Our target was a DUF892 family protein from Alphaproteobacteria. The site was a mostly helical surface rich in aspartate and glutamate, with a few nonpolar residues among the charges.

Here is the target's sequence: MATKSSETKTLEDLLEHGLKDMYYAENKIVKSLEKMVKAAEDEDLKAALEEHRGETEGQIATLEKAFEALGKKAQGEKCDAMDGILKEGDQLLADFKGSPAGDAAIIFSAQAVEHYEIARYGSLRNYAELLGEDEVAEMMQQILDQEGAADEKLTDLADGGINDAAAEGMEEDDEEDDGA

And here is the 75-residue minibinder we started from: LRRLRRIIRRNQAFIADAEVRLAAAQRAYAENPNGPPWYRRALARQISLGHFRLRILNKRLSKLQAELARRLARQ

Co-folded model of the target and the binder:
Amino acid sequence: MATKSSETKTLEDLLEHGLKDMYYAENKIVKSLEKMVKAAEDEDLKAALEEHRGETEGQIATLEKAFEALGKKAQGEKCDAMDGILKEGDQLLADFKGSPAGDAAIIFSAQAVEHYEIARYGSLRNYAELLGEDEVAEMMQQILDQEGAADEKLTDLADGGINDAAAEGMEEDDEEDDGA
Amino acid sequence: LRRLRRIIRRNQAFIADAEVRLAAAQRAYAENPNGPPWYRRALARQISLGHFRLRILNKRLSKLQAELARRLARQ
């Protein structure tokens, strides 16, 4: 009966699509964070990534509650965008492992993931608000806040020395005159 | 030494800015004990991130100051 009437897409359809997209993505991200934790050399970076891995597991559970609040079965849909981001991240992890830029490459890849998530959860929160799904909107805001905080910590780590260390050619440069 | 001193001054500026922002968030939190829960949660998060940022910047400053001392001792 209604199967052929689905040609008209609504905001509710977009919300459901986005939730399925992020459910798939978060399940892939948690595995990618495990690889990043193992590859990270800076102990503060390692700890921040491990903390975020735990948050990501909680976000999967939060998404399941969001589906339940909508009366929907929790399920994922393949997220091509996140698959691409994570594939590039895996390649960079391997290429830069053990190098002076290894931790910088981890942050480079991790922030791409975070900003994709920030964009999506910001949209999903707004859609849920407009649809009167206040519980779902609150859940999306909770996740969005965690992603924003994780991104800020990664920036702080980069600014706090990781990127400077990657940029240094030699720790001792007797040929370079730093004086006036 | 000039480049290293410039990096140290930049790091010190980041610390000063982070201290001002953290103090402002802490004041807002203390001054609004009955504020909306979402506002208090946002301030608590901002305070937590401010502490994280200061820890990282101060750790970096210590490393930079040790490096400066090593270079001065070789002169």
């Amino acid at each position: 009966m209604a199967t052929k009437s689905s040609e008209t897409k609504t905001l509710e359809d977009l919300l459901e699509h986005g939730l399925k997209d992020m459910y798939y993505a978060e399940n892939k991200i948690v595995k990618s964070l495990e690889k990043m934790v193992k590859a990270a050399e800076d102990e503060d970076l390692k700890a921040a990534l491990e903390e975020h891995r735990g948050e990501t597991e909680g976000q999967i559970a939060t998404l399941e509650k969001a589906f339940e609040a909508l009366g929907k079965k929790a399920q994922g849909e393949k997220c091509d965008a996140m698959d691409g981001i994570l594939k590039e991240g895996d390649q960079l992890l391997a290429d830069f492992k053990g190098s002076p830029a290894g931790d910088a490459a981890i942050i480079f890849s991790a922030q791409a993931v975070e900003h994709y998530e920030i964009a999506r959860y910001g949209s999903l929160r707004n859609y849920a608000e407009l649809l009167g799904e206040d519980e779902v909107a609150e859940m999306m805001q909770q996740i969005l806040d965690q992603e924003g905080a994780a991104d800020e910590k990664l920036t702080d780590l980069a600014d706090g020395g990781i990127n400077d260390a990657a940029a240094e050619g030699m720790e001792e440069d007797d040929e370079e005159d730093d004086g006036a | 030494l000039r480049r290293l001193r410039r990096i140290i001054r930049r790091n010190q500026a980041f610390i000063a800015d982070a201290e001002v922002r953290l103090a402002a968030a802490q004041r807002a939190y203390a001054e609004n004990p009955n504020g909306p829960p979402w506002y208090r949660r946002a301030l608590a998060r901002q305070i937590s991130l401010g502490h994280f940022r200061l820890r990282i910047l101060n750790k970096r400053l210590s490393k930079l100051q040790a490096e400066l001392a090593r270079r001065l001792a070789r002169q």

Every structure and binding outcome here was predicted by computer, and none came from an experiment.

The binder's second helix made most of the starting interface. Its Leu49, Phe52 and Ile56 formed a nonpolar stripe over the target's Ala149, Lys153, Leu157 and their neighbours. Around that stripe, Arg45 formed a salt bridge with the target's Asp145, Arg53 with Asp156, Arg55 and Lys59 with Asp44, and Arg60 with Asp164. The binder's Arg10 also reached Asp164, while Leu1 and Arg2 met the target's Asp178. Each candidate was compared with its parent, the best design up to that point.

We began with leucine 49 to isoleucine and isoleucine 56 to valine. The predicted verdict was a greatly impaired binder. Leu49 had rested on the target's Ala149, Glu152 and Lys153, and Ile56 on Asp44, Leu157 and Gly160, but the candidate could not be placed reliably. Both side chains stayed nonpolar, so shape or helix preference may have mattered.

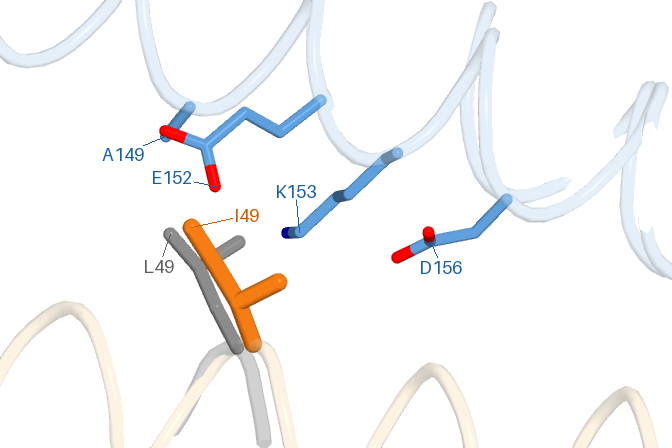
Leucine 49 to isoleucine, with the old side chain gray, the new one orange, and the target's Ala149, Glu152, Lys153 and Asp156 blue. In every panel, a dashed line is a polar contact in that particular model; the text follows the consensus of the predictions, so the two can differ.

With arginine 45 to lysine and glutamate 67 to aspartate, the binder was expected to bind less readily. Arg45 had been paired with the target's Asp145, which lysine only grazed, while position 67 made no lasting contact in either form. Perhaps arginine's reach and broad charged group counted, beyond the charge itself.

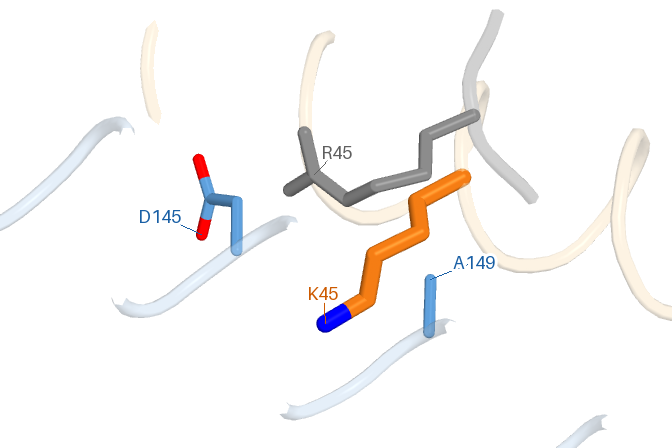
Arginine 45 to lysine, beside the target's Asp145 and Ala149.

When arginine 2 to alanine and lysine 59 to asparagine entered the parent, modelled binding weakened. Position 2 let go of the target's Asp178, and the short, neutral Asn59 merely brushed Asp44. The binder shifted, bringing Arg53 to the target's Glu152 and Arg71 to Glu175, but those new salt bridges apparently did not compensate.

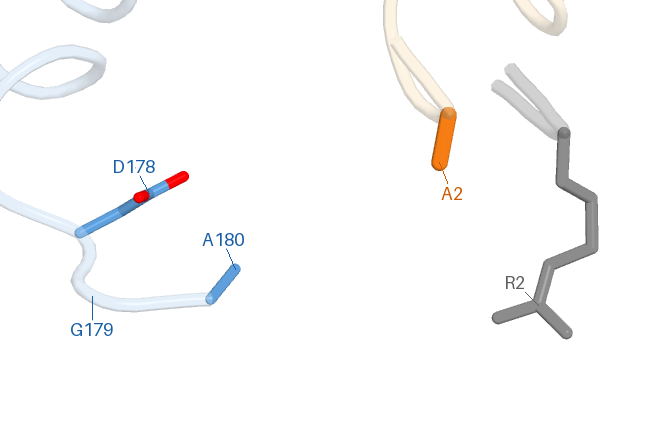
Arginine 2 to alanine, near the target's Asp178, Gly179 and Ala180.

For this binder, arginine 55 to methionine with isoleucine 56 to leucine hindered predicted binding. Met55 lay against the target's Asp44 but could not pair with its charge as arginine had. Leu56 kept the target's Asp44 and Leu157 and traded Gly160 for Asp156. Either substitution could have been responsible.

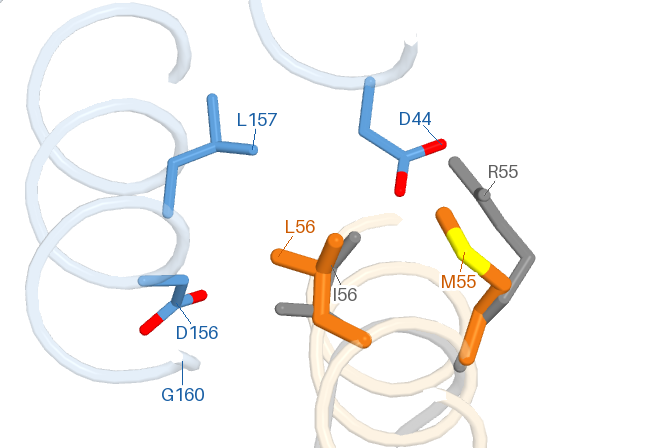
Arginine 55 to methionine and isoleucine 56 to leucine, with the target's Asp44, Asp156, Leu157 and Gly160.

The candidate with phenylalanine 52 to aspartate and glutamate 67 to lysine was a far weaker computed hit than the parent. The ring of Phe52 had covered the target's Lys153, Asp156 and Leu157, and now no dependable arrangement emerged. Aspartate plausibly gave up that cover while bringing negative charge to an acidic surface.

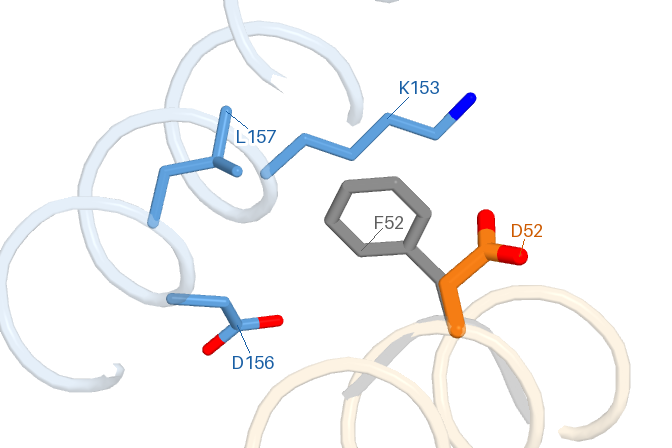
Phenylalanine 52 to aspartate, laid onto the parent's pose by the target's Lys153, Asp156 and Leu157.

Next came leucine 49 to glutamate and arginine 53 to threonine, and the modelled verdict was severe impairment. The binder's placement became uncertain. Judging from the parent, glutamate would have put an acid near the target's Glu152, and threonine could not have kept the salt bridge to Asp156.

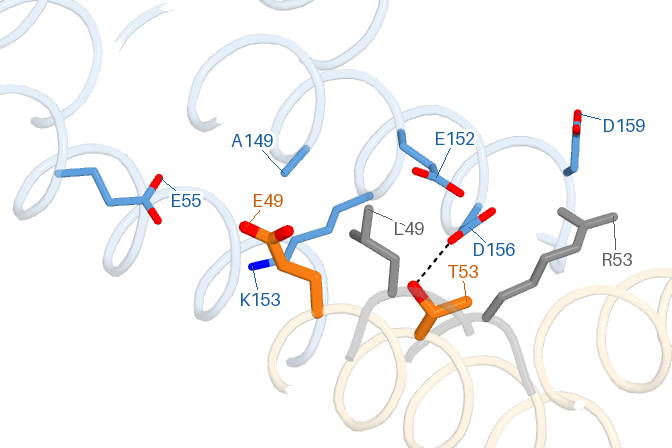
Leucine 49 to glutamate and arginine 53 to threonine, with target residues including Ala149, Glu152 and Asp156.

Carrying arginine 2 to leucine and isoleucine 56 to leucine, the binder was predicted to bind much less readily. Arg2 had touched the target's Asp178 and Ile56 had sat by Leu157, but the new contacts could not be trusted. Leu56 had appeared earlier in a well-defined complex, so it seemed insufficient to explain so large a loss.

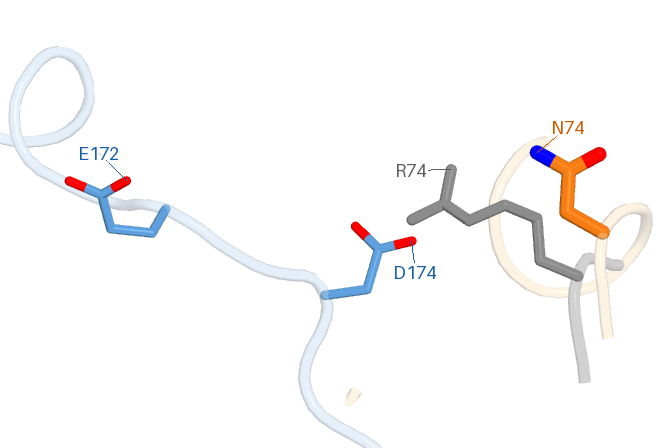
Arginine 74 to asparagine, near the target's Glu172 and Asp174.

Tested just before that candidate, and against the same parent, glutamate 67 to asparagine with arginine 74 to asparagine left predicted binding essentially unchanged. Neither position held a steady contact with the target before or after, which probably explained the tolerance. The starting design remained the parent through both.

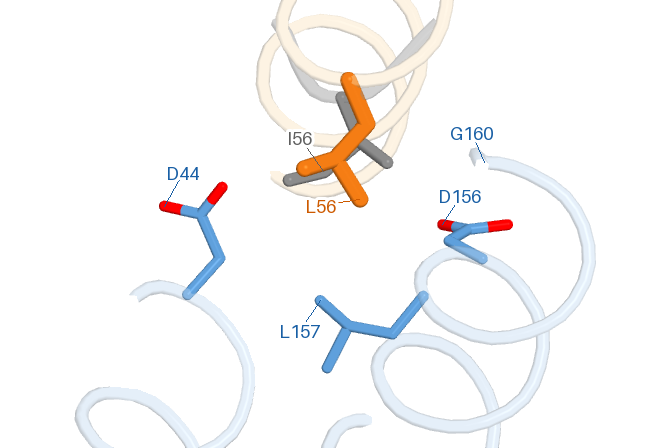
Isoleucine 56 to leucine, among the target's Asp44, Asp156, Leu157 and Gly160.

Arginine 10 to glycine with leucine 49 to phenylalanine greatly hindered computed binding, and no convincing complex formed. Glycine could not keep arginine's salt bridge to the target's Asp164 and may have loosened the binder's first helix. The aromatic ring may also have been too bulky for leucine's place beside the target's Ala149.

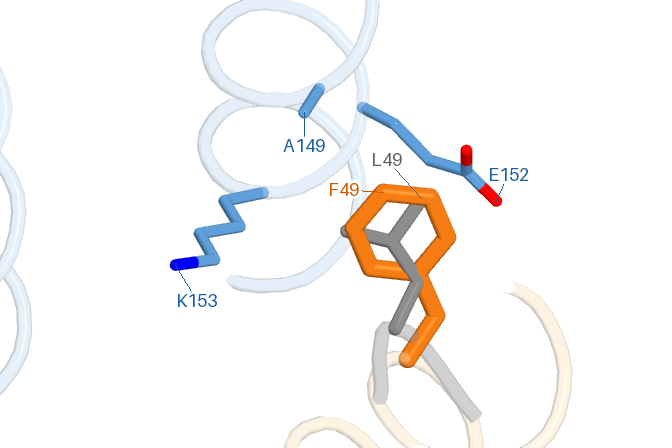
Leucine 49 to phenylalanine, by the target's Ala149, Glu152 and Lys153.

The candidate with arginine 45 to tyrosine and phenylalanine 52 to methionine was a much weaker predicted hit. Its position on the target was unresolved. It had lost both the charge that met the target's Asp145 and the rigid ring over Leu157, and we could not separate their costs.

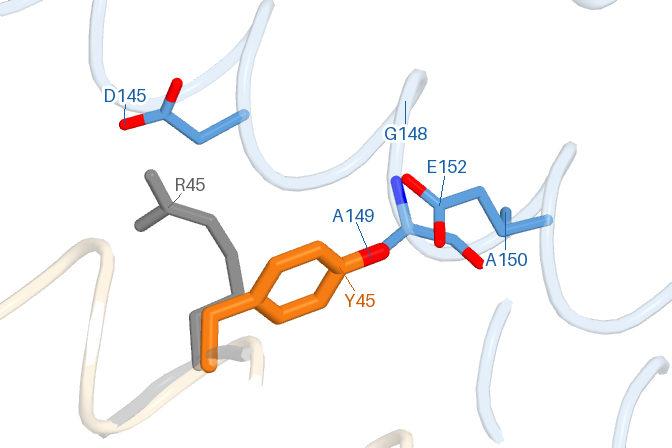
Arginine 45 to tyrosine, laid onto the parent's pose near the target's Asp145, Ala149 and Glu152.

Then came glutamine 46 to arginine and glutamine 65 to arginine, and the predicted verdict was an improved binder. Neither glutamine had engaged the target steadily. The binder shifted, and Arg46 formed a salt bridge with the target's Glu152, while Arg65 found no regular partner. That bridge was the likelier explanation, though extra positive charge may have helped generally. Both substitutions were carried into the new parent.

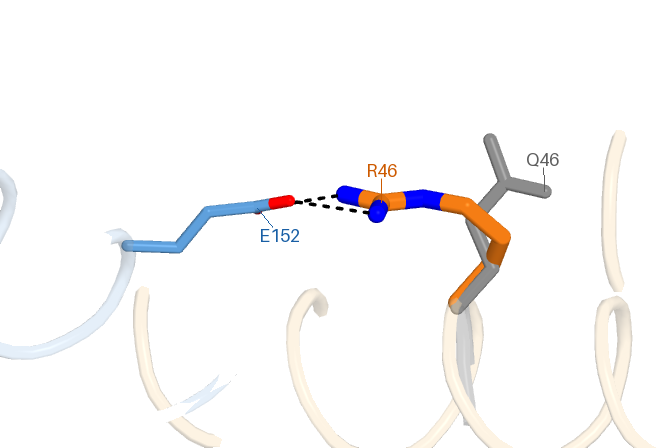
Glutamine 46 to arginine, beside the target's Glu152.

With phenylalanine 14 to methionine and arginine 60 to tyrosine, the binder was expected to bind far more readily. Phe14 had made no lasting contact, whereas the flexible Met14 settled against the target's Asp159. Arg60 had lain over the target's Gly160 and Gly161, hydrogen-bonded to the backbone of Asp159 and paired with Asp164. Tyr60 stayed over the glycines, whose exposed backbone can suit a flat ring, and both leaned on and hydrogen-bonded to Asp164.

Elsewhere, the binder's Ile7 met the target's Asp164, Leu57 met Asp159, and Arg53 gained a salt bridge to Asp159, although Leu49 lost touch with Glu152. This broader fit probably explained the gain, but neither substitution could be credited alone. The candidate became the parent.

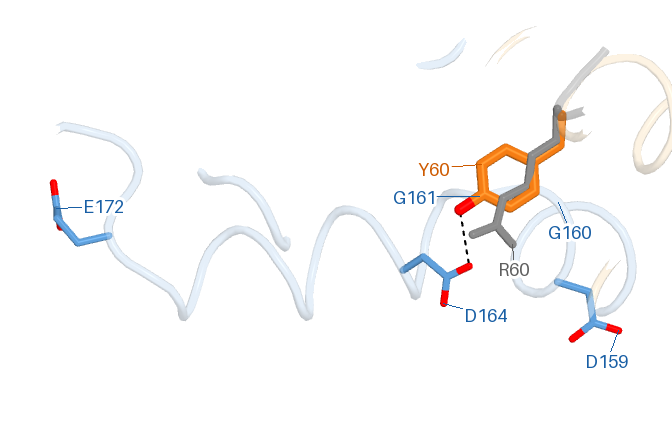
Arginine 60 to tyrosine, with the target's Asp159, Gly160, Gly161 and Asp164.

When leucine 49 to glutamate and arginine 55 to alanine entered this parent, modelled binding weakened. Leu49 had rested on the target's Ala149 and Lys153. In a shifted pose, Glu49 kept Ala149 but sat near the like charge of Glu152, and Ala55 lost the bridge to Asp44. Repulsion and lost attraction probably both contributed.

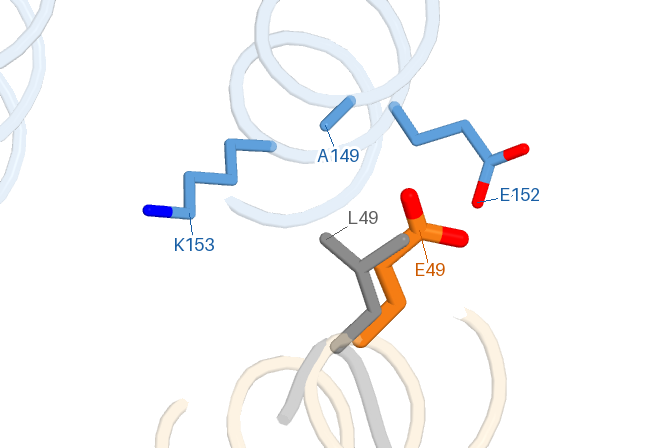
Leucine 49 to glutamate, near the target's Ala149, Glu152 and Lys153.

For this binder, leucine 49 to histidine with tyrosine 60 to glycine sharply hindered predicted binding. The binder moved, and His49 left the target's Ala149 and Lys153 to lie against Glu152 and hydrogen-bond to Asp156. Gly60 scarcely reached the target's Gly160. The new hydrogen bond apparently could not make up for the surface that leucine and tyrosine had covered.

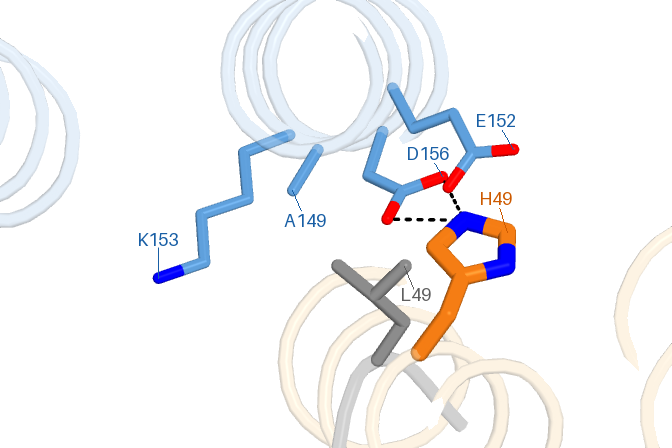
Leucine 49 to histidine, with the target's Ala149, Glu152, Lys153 and Asp156.

The candidate with leucine 49 to glutamine and arginine 55 to histidine was a weaker computed hit than the parent. Where leucine had fitted closely, polar Gln49 only skimmed the target's Ala149, Glu152 and Asp156. His55, shorter and mostly neutral, lost the target's Asp44. A new bridge from Arg74 to the target's Glu175 seemed too little in return.

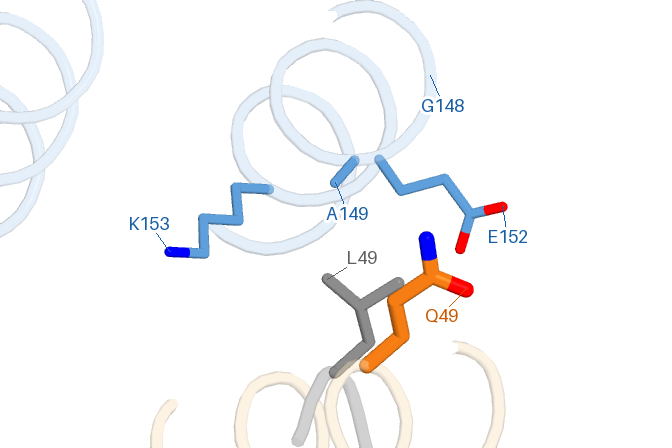
Leucine 49 to glutamine, beside the target's Gly148, Ala149, Glu152 and Lys153.

For leucine 49 to proline and arginine 53 to lysine, the predicted verdict was a greatly impaired binder. Pro49 made only glancing contact with the target's Glu152 and Asp156, and may have distorted its own helix. Lys53 kept arginine's bridge to the target's Asp156 but not to Asp159, which the binder's Leu57 also lost.

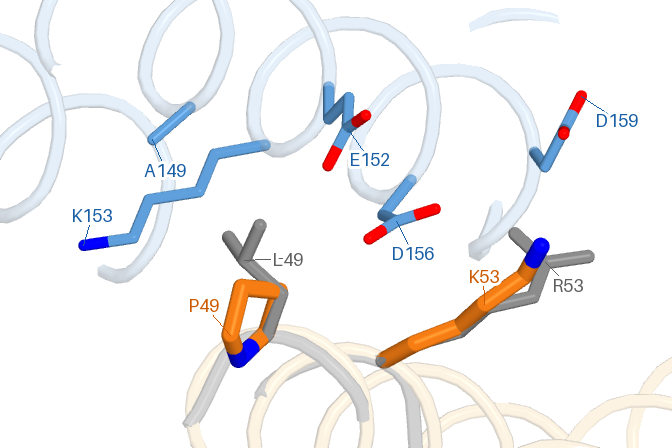
Leucine 49 to proline and arginine 53 to lysine, with target residues including Ala149, Asp156 and Asp159.

The best design overall therefore carried Met14, Arg46, Tyr60 and Arg65, and was predicted to bind far better than the start, with a confidently modelled interface.

Here is its sequence: LRRLRRIIRRNQAMIADAEVRLAAAQRAYAENPNGPPWYRRALARRISLGHFRLRILNKYLSKLRAELARRLARQ

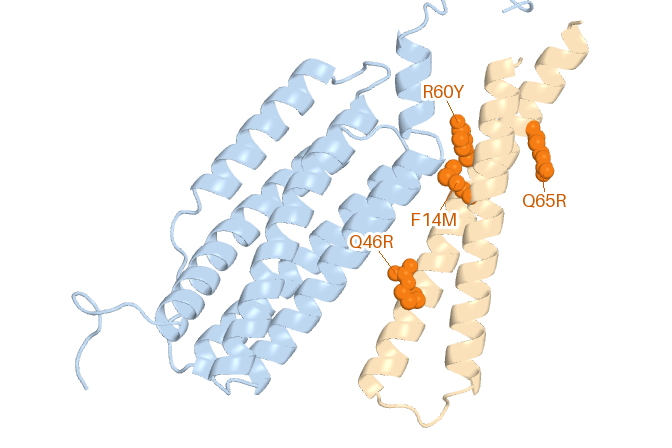
The final complex, with the target pale blue, the binder pale orange, and the side chains that differ from the start as orange spheres.

So what did this target want? Since substitutions always came in pairs, the lessons for single positions remained inferences. The predictions favored a nonpolar stripe on the binder, with leucine at 49, phenylalanine at 52 and isoleucine at 56. They favored extending it with Tyr60 over the target's glycines, Met14 and Leu57 against Asp159, and Ile7 against Asp164. Around it they favored long, positive side chains facing the target's acids: Arg10 for Asp164, Arg45 for Asp145, Arg46 for Glu152, Arg53 for Asp156 and Asp159, and Arg55 and Lys59 for Asp44.

They disfavored candidates that put acidic or polar residues in the stripe, placed glycine or proline in the contacting helices, or removed charges from the rim without adding contact in return. Even conservative swaps, such as isoleucine for leucine or lysine for arginine, appeared only in candidates with weaker predicted binding.